Q: The target is a Rieske domain-containing protein from Nitrososphaerota.

Target sequence: MKTSLKENDVKEGKLVKVGIDKKSIVLTRVTGKLYAMDSVCSHKGGPLEQGKLEGYNLICPWHGGHFDIRNAKASPSTHWVTDLHSYPVSVDSADGKISVDTG

Starting nanobody: QVQLVETGGGLVQAGGSLRLSCAASGRTSSINTMAWFRQAPGTEREFVALITIFGNTDYADSVKGRFVISRDNDKNMAYLQMNSLKSEDTAIYYCGAPGPGFLDVGGTEEFYAYWGQGTQVTVSS

The two are predicted to dock like this:
């Protein structure tokens, strides 16, 4: 669980990619809260950090797979994608850096 | 793609200072983090310092308080000011950058896709 990013480096609605524990993770802020999930789309490996976020709905830029950013569940309406993993996010009170719990 | 070139290495007495530079060229808009690693003979390459495009820094414990990383985003340059040098700091120093799309990967070498050829730093006692 280690990023060099501070809490305010991740702006509302912006999608950024981080590497943690050999995992590629997309990080964002929605209504002030930070969320993290796998950044590689389950269909053809599309880069979710280059997608579109509409509310909690993360849309892959390649073939339009929909994922809920809160739990990384695939939308039933985009049946060509399957569920991904979401990860707990915290902010270190001492230095303000973002941590992601990858298990 | 992206090319990284280190300069500024050399021979210095223990307790002295050196400043390393890393110039990035090519598709530099894809570079969000720049980092320094080092490798002494017979050892694995180890993380030294990084700086994100936002100016956030992180350091290996062995160099904290002695080394300062900085960057000039307009010139695509990163700098490592090395103070209070010790013989243990003798190594080839490499500039590295993560693969495209990564904002931050920390000191995890496997995420770094672009590397310079290295510059030798030798600290004599």
């Amino acid at each position: 669980m280690k990023t060099s990013l501070k809490e305010n480096d991740v702006k509302e609605g912006k999608l950024v990619k981080v590497g943690i524990d050999k995992k590629s993770i997309v990080l964002t802020r929605v209504t002030g809260k930070l969320y993290a999930m796998d950044s590689v789309c389950s269909h053809k490996g599309g880069p979710l950090e280059q997608g579109k976020l509409e509310g909690y709905n993360l849309i892959c830029p390649w073939h339009g797979g929909h994922f809920d950013i809160r739990n990384a569940k695939a939308s039933p309406s985009t049946h060509w994608v399957t569920d991904l993993h979401s990860y707990p996010v915290s902010v270190d009170s001492a230095d303000g850096k973002i941590s992601v719990d990858t298990g | 793609q992206v090319q990284l070139v280190e300069t500024g290495g050399g021979l210095v007495q223990a307790g002295g200072s050196l400043r390393l530079s890393c110039a990035a060229s090519g598709r530099t808009s894809s570079i969000n983090t720049m980092a320094w690693f080092r490798q002494a003979p017979g050892t694995e390459r180890e993380f030294v310092a990084l700086i994100t495009i936002f100016g956030n820094t992180d350091y290996a414990d062995s160099v904290k308080g002695r080394f300062v990383i900085s960057r000039d985003n307009d010139k695509n340059m990163a700098y490592l000011q090395m103070n209070s040098l010790k013989s243990e700091d003798t190594a080839i120093y490499y500039c590295g950058a993560p693969g495209p799309g990564f904002l931050d990967v920390g000191g995890t070498e496997e995420f770094y896709a672009y590397w310079g050829q290295g510059t030798q730093v030798t600290v004599s006692s």

A: Every structure here, and every gain or loss in binding, is computed rather than measured.

Q: What does the nanobody mutation Phe102Trp do in the first round?

A: Predicted affinity is lower. Either ring at this CDR3 position lies against target Lys17, Val18, Gly19 and Ser24, but binder Phe111 loses touch with target Lys23. The larger indole may nudge the loop. The starting design remains the template, the best so far.

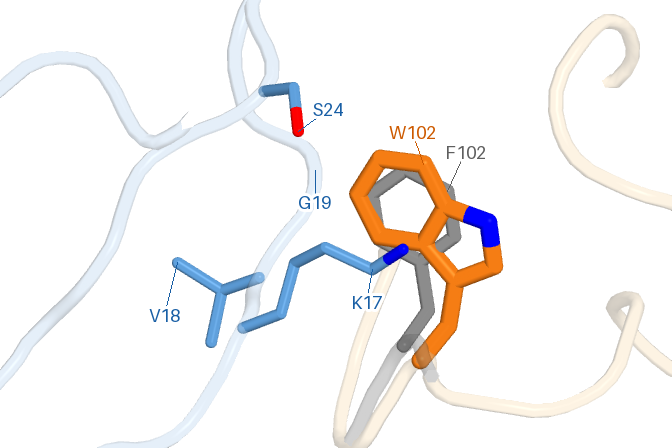
Phe102Trp beside target Lys17, Val18, Gly19 and Ser24, with the old side chain gray, the new one orange and target residues blue. In every panel, a dashed line is a polar contact in that particular model; the text goes by what most predictions agree on, which may be fewer bonds.

Q: And Leu103Val, next door?

A: It ranks better and becomes the template. Valine keeps the backbone hydrogen bond with target Lys17 and the packing against Val16, while giving up Leu5. Its beta-branched shape may suit pairing with the target's strand, though the contacts alone don't explain the gain.

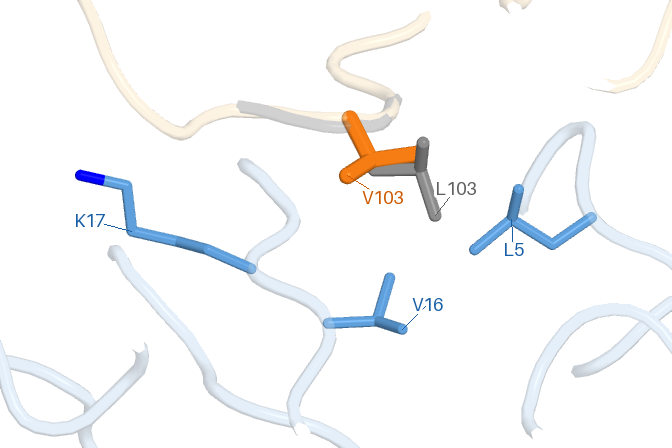
Leu103Val with target Leu5, Val16 and Lys17.

Q: How does Asp58Asn + Val103His + Asp104Pro + Glu110Phe fare?

A: It ranks far worse, with no reliable binding pose. In the template, Asp104 hydrogen-bonds to target Ser4 and pairs its backbone with Gly19. Proline lacks an amide hydrogen and could disrupt that pairing, but no mutation is isolated here.

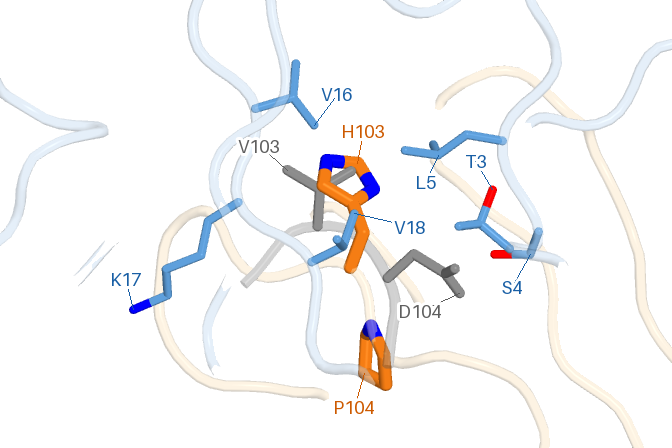
Val103His + Asp104Pro near target Ser4, Leu5, Val16 and Lys17.

Q: What about Asp58Asn + Asp104Trp?

A: The pair is predicted to bind better and is carried forward. In CDR2, Asn58 keeps a hydrogen bond to target Ser4 but forfeits the salt bridge to Lys97. Binder Trp104 still bonds to target Ser4 and Gly19, and spreads across Met1, Thr3, Leu5 and Ile20. Binder Asn56 also gains contact with target Leu5. Covering this largely nonpolar patch plausibly helps, although the two mutations aren't separated.

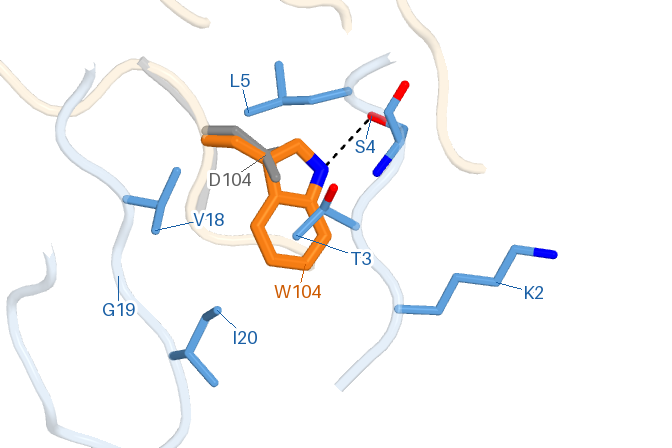
Asp104Trp among target Thr3, Ser4, Leu5, Gly19 and Ile20.

Q: What does Phe102Trp do on this template?

A: Predicted affinity is much lower. The ring keeps the same neighbors, yet binder Asn56 loses target Leu5, binder Trp104 loses target Met1, and binder Pro100 loses its backbone hydrogen bond to target Lys17. The extra bulk seems to unsettle other parts of this interface.

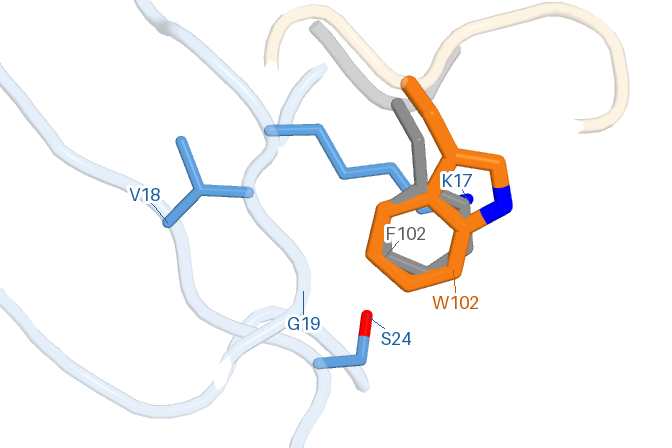
Phe102Trp against target Lys17, Val18, Gly19 and Ser24.

Q: And Thr52Asp, in CDR2?

A: It is predicted to be harmful. Threonine only grazes target Ser4, whereas aspartate puts a negative charge near target Asp9. CDR3 gains contacts, including a backbone bond from Gly106 to target Gly19, but binder Asn56, Asn58 and Trp104 lose interactions with target Leu5, Ser4 and Met1, respectively. Repulsion without a compensating hydrogen bond from the aspartate may be the cost.

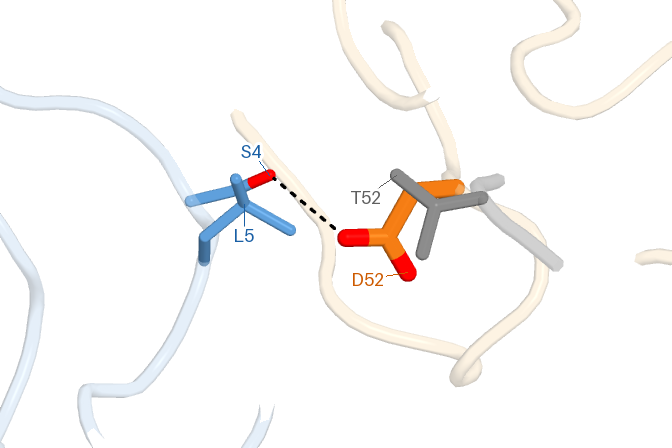
Thr52Asp near target Ser4 and Leu5.

Q: The next round is Leu50Phe + Phe54Glu + Phe102Gly + Val105Ala. What happens?

A: It ranks far worse and cannot be placed confidently on the target. Glycine removes the ring covering the target strand around Val18. Glutamate replaces the ring resting on target Leu5 and Asp9, potentially bringing like charges together. Either could hurt, as could the other mutations.

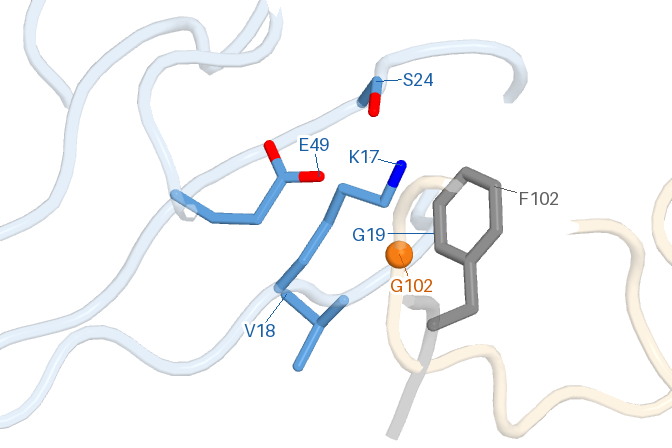
Phe102Gly, laid onto the template's pose, by target Lys17, Val18, Gly19 and Ser24.

Q: How about Asn56Tyr + Thr57Ile + Gly101Asn + Phe111Leu?

A: Predicted binding is much worse, and no dependable complex emerges. The template's Asn56 hydrogen-bonds to target Ser4 and Asp9, while its Phe111 covers target Gly19, Ile20, Lys22 and Lys23. Binder Thr57 and Gly101 hardly reach the target, so the other two positions are likelier suspects.

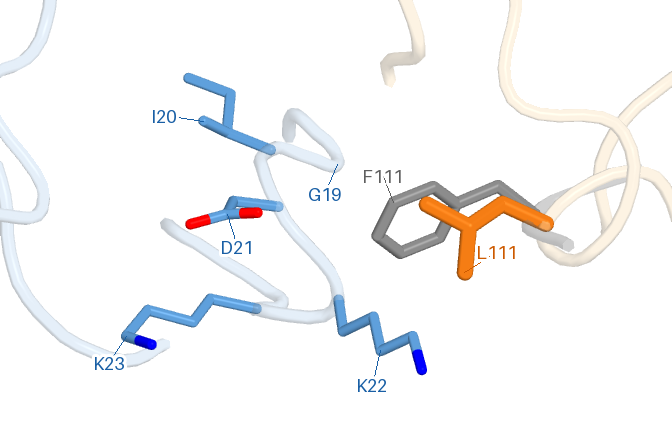
Phe111Leu, overlaid on the template's pose, near target Gly19 through Lys23.

Q: What does Trp104Leu do alone?

A: It is predicted to be very harmful, leaving the pose uncertain. Leucine is hydrophobic, but probably too small to span the target patch from Met1 to Ile20, and its side chain cannot hydrogen-bond. Greasiness alone seems insufficient here.

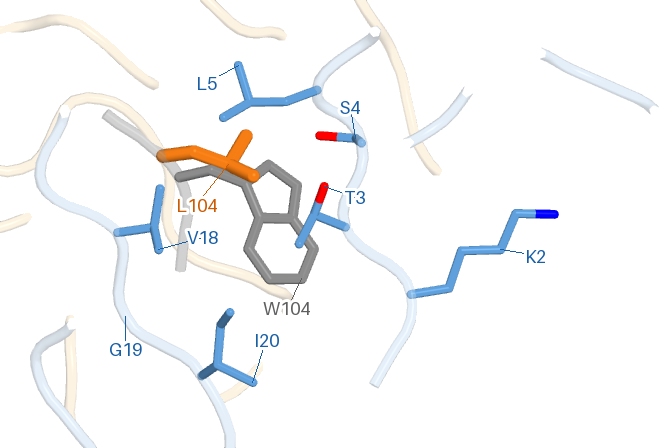
Trp104Leu with target Thr3, Ser4, Leu5 and Ile20.

Q: And Phe54Gly + Phe111Ala?

A: This ranks far worse, with no trustworthy pose. The mutations strip one ring from target Leu5 and Asp9 and another from the stretch around Lys22. Lost packing is a likely cause, though each ring's share is unknown.

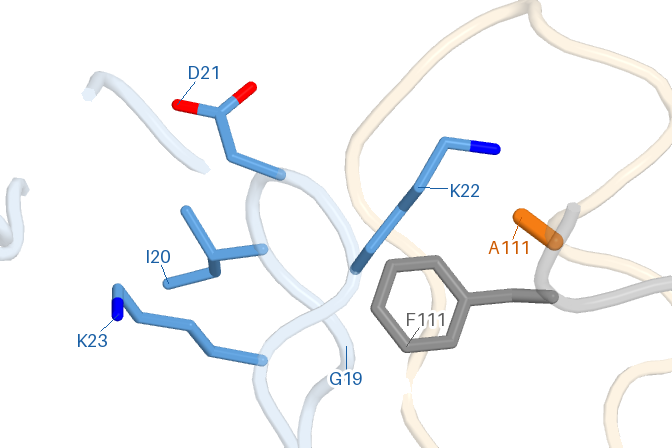
Phe111Ala beside target Gly19 through Lys23.

Q: What comes of Asn56Ile + Thr57Pro + Pro100Gly + Phe102Tyr?

A: Predicted affinity falls sharply, and the binding geometry is unresolved. Isoleucine cannot reproduce the side-chain hydrogen bonding of binder Asn56 with target Ser4 and Asp9. Adding a proline to CDR2 and removing one from CDR3 could also reshape both loops.

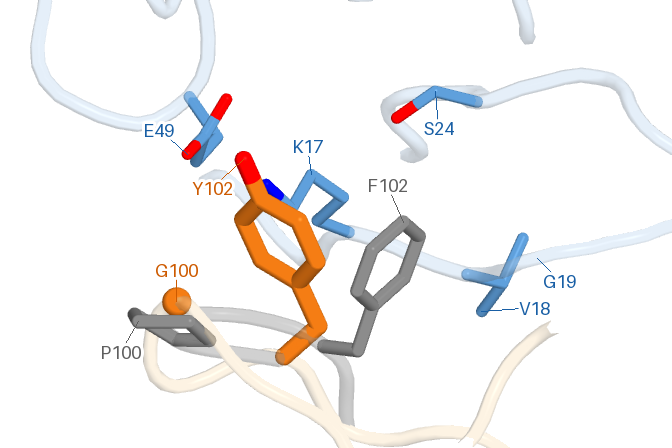
Phe102Tyr + Pro100Gly, laid onto the template's pose, near target Lys17, Val18, Gly19 and Ser24.

Q: And Asn58His + Phe102Thr + Trp104Ser + Phe111Tyr?

A: The variant is predicted to bind far worse, and its placement is unreliable. Small polar side chains replace the rings at binder positions 102 and 104, presumably uncovering the target's strand and N-terminal patch. The individual effects can't be separated.

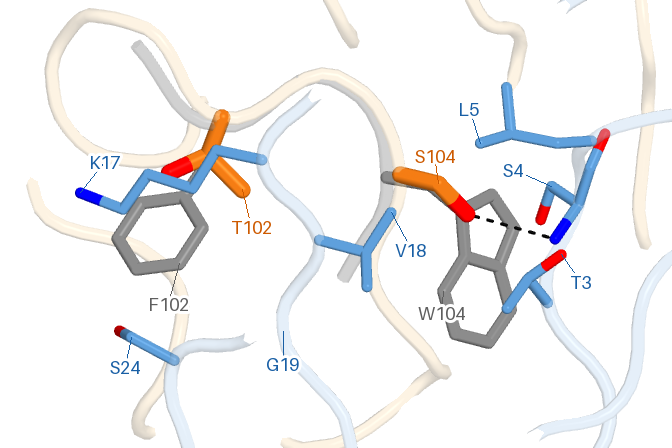
Trp104Ser + Phe102Thr with target Ser4, Leu5, Lys17 and Gly19.

Q: What about Thr52Val + Phe54Ser + Trp104Tyr + Phe111Tyr?

A: It ranks far worse. Binder Val52, like threonine, only brushes target Ser4. Serine at 54 loses the packing against target Leu5 and Asp9, and tyrosine at 104 loses target Met1 and the hydrogen bond to Ser4. Binder Tyr111 adds hydrogen bonds to the target backbone at Ile20, Lys22 and Lys23, but these apparently don't offset the losses.

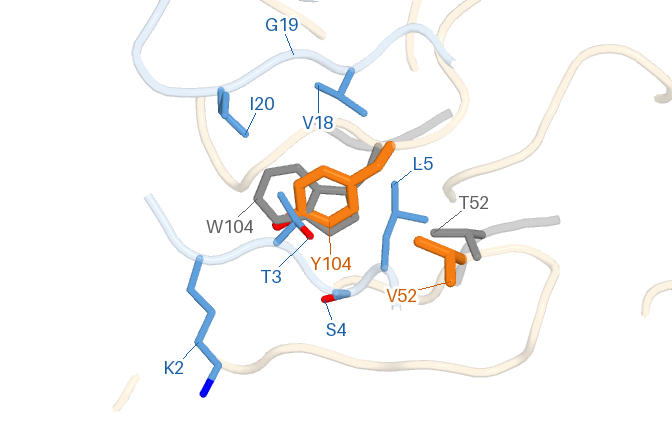
Trp104Tyr + Thr52Val near target Thr3, Ser4, Leu5, Val18 and Ile20.

Q: How does Thr52Asp + Phe102Trp + Val103Leu + Gly107Asp fare?

A: Predicted affinity is higher, and this becomes the template. Binder Asp52 is still near target Asp9, but now hydrogen-bonds to Ser4 and rests against Leu5. Binder Trp102 keeps phenylalanine's contacts, the restored Leu103 reaches target Leu5, and Asp107 meets target Met1, where glycine had no steady contact. Binder Thr57 gains a backbone bond to target Lys97, and binder Asn58 trades its bond with target Ser4 for one with the Lys2 backbone.

Thr52Asp and Phe102Trp each rank worse alone, so context appears to matter. Leu103 or Asp107 may help the binder accommodate them, but neither is tested separately here.

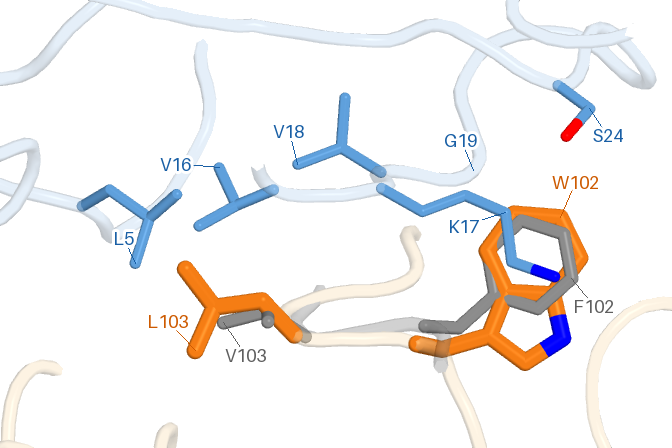
Phe102Trp + Val103Leu against target Leu5, Val16 through Gly19, and Ser24.

Q: What does the round with Asn58Ser + Thr108Ile show?

A: The pair is predicted to be very harmful, with no credible pose. The template's Asn58 hydrogen-bonds to target Lys2 and Lys97, and serine may be too short to bridge them. Its Thr108 lies against target Lys22, where isoleucine might fit poorly.

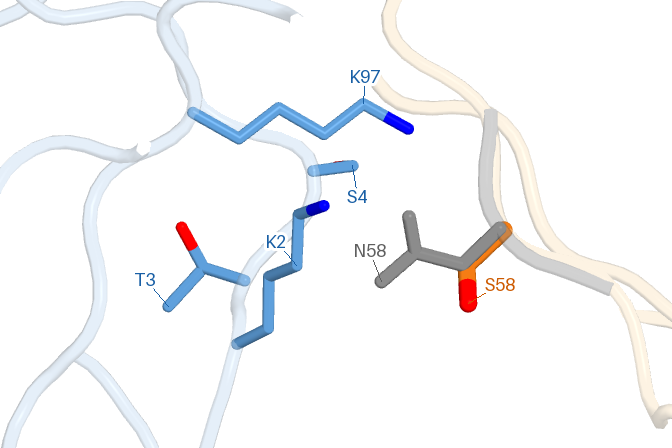
Asn58Ser, overlaid on the template's pose, with target Lys2, Thr3, Ser4 and Lys97.

Q: And Leu103Ile + Trp104Tyr?

A: It ranks far worse. Backbone pairing with the target strand survives, but isoleucine no longer reaches target Leu5 and tyrosine misses Met1. Binder Asn58 also loses its bond to target Lys2. Similar chemistry with a shorter reach seems inadequate in this template.

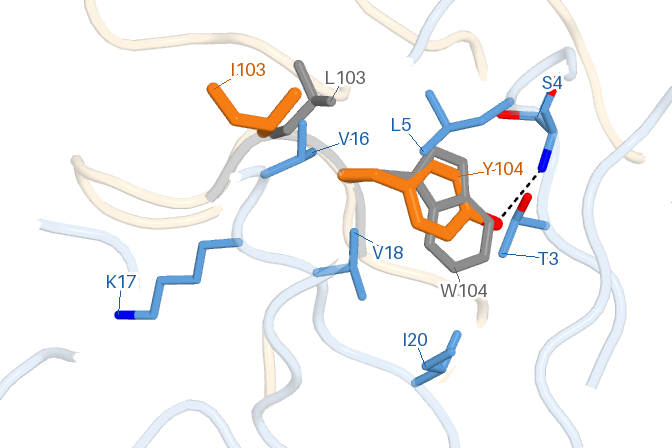
Trp104Tyr + Leu103Ile among target Ser4, Leu5, Val16, Lys17 and Ile20.

Q: What about Asp52Leu?

A: It is predicted to bind worse. Leucine keeps contact with target Leu5 and removes the like charge near Asp9, but sacrifices the hydrogen bond to Ser4. Binder Phe54, Asn56 and Asn58 lose contacts too. Once aspartate makes that bond, its support for CDR2 may outweigh the repulsion.

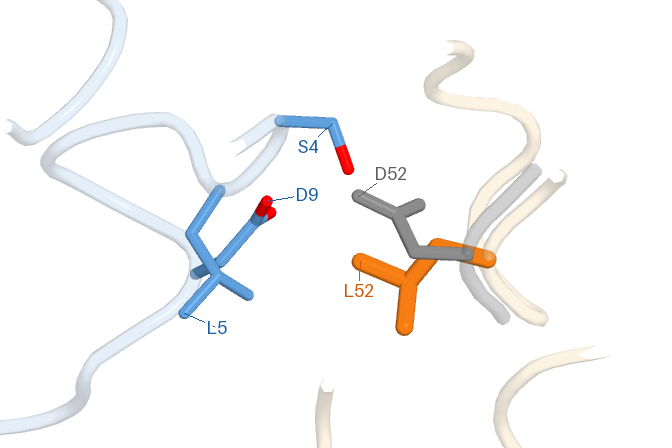
Asp52Leu beside target Ser4, Leu5 and Asp9.

Q: And Asp52Asn + Trp104Glu?

A: Predicted affinity is lower. Asparagine keeps the bond to target Ser4 but loses Leu5. Glutamate bonds to target Ser4 and, through its backbone, Gly19, yet gives up tryptophan's coverage of Met1, Thr3, Leu5, Val18 and Ile20. A new salt bridge from binder Glu110 to target Lys22 apparently doesn't compensate.

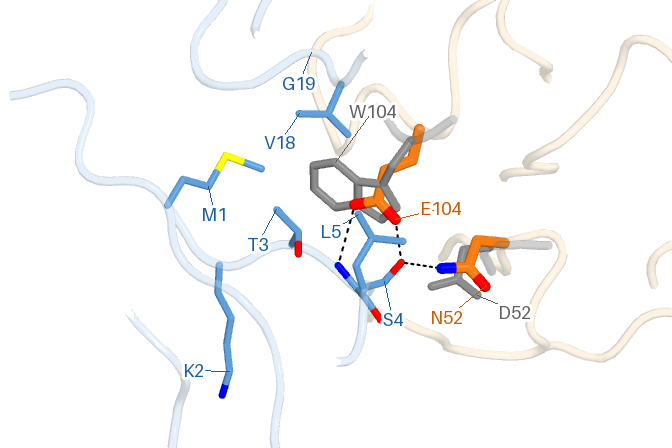
Trp104Glu + Asp52Asn near target Met1 through Leu5, Val18 and Gly19.

Q: Which design is best overall?

A: The one carrying Thr52Asp + Asp58Asn + Phe102Trp + Asp104Trp + Gly107Asp. It is predicted to bind far better than the start, with a confidently modelled interface.

Final sequence: QVQLVETGGGLVQAGGSLRLSCAASGRTSSINTMAWFRQAPGTEREFVALIDIFGNTNYADSVKGRFVISRDNDKNMAYLQMNSLKSEDTAIYYCGAPGPGWLWVGDTEEFYAYWGQGTQVTVSS

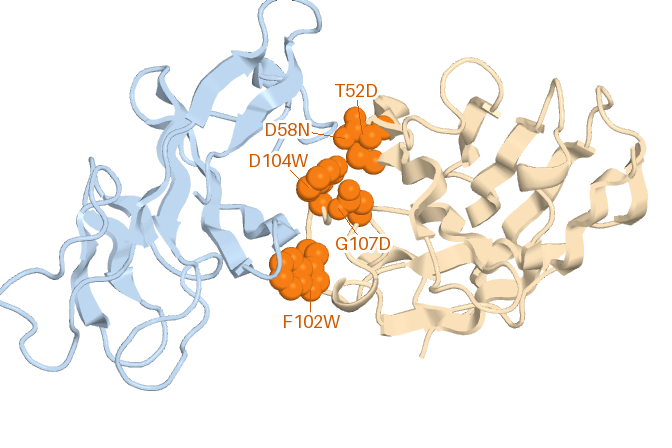
The whole final complex, with the target pale blue, the binder pale orange and side chains that differ from the start as orange spheres.

Q: What does this target want from a binder?

A: The predictions favor a CDR3 that pairs its backbone with target Lys17 and Gly19 and covers the surrounding surface. Tryptophan suits binder position 104, spanning the target patch around Met1, Leu5 and Ile20. Binder position 103 takes valine or leucine against target Val16, depending on context. The favored designs keep phenylalanine at 111 and an aromatic ring at 102, where tryptophan is favored only alongside Asp52, Leu103 and Asp107.

In CDR2, they favor phenylalanine at 54, asparagines at 56 and 58 that hydrogen-bond to the target's N-terminal segment, and aspartate at 52 when it can bond to target Ser4. They disfavor shrinking the aromatic side chains or placing an uncompensated negative charge near target Asp9. New prolines or glycines in the contact loops also look risky, though they appear only alongside other mutations.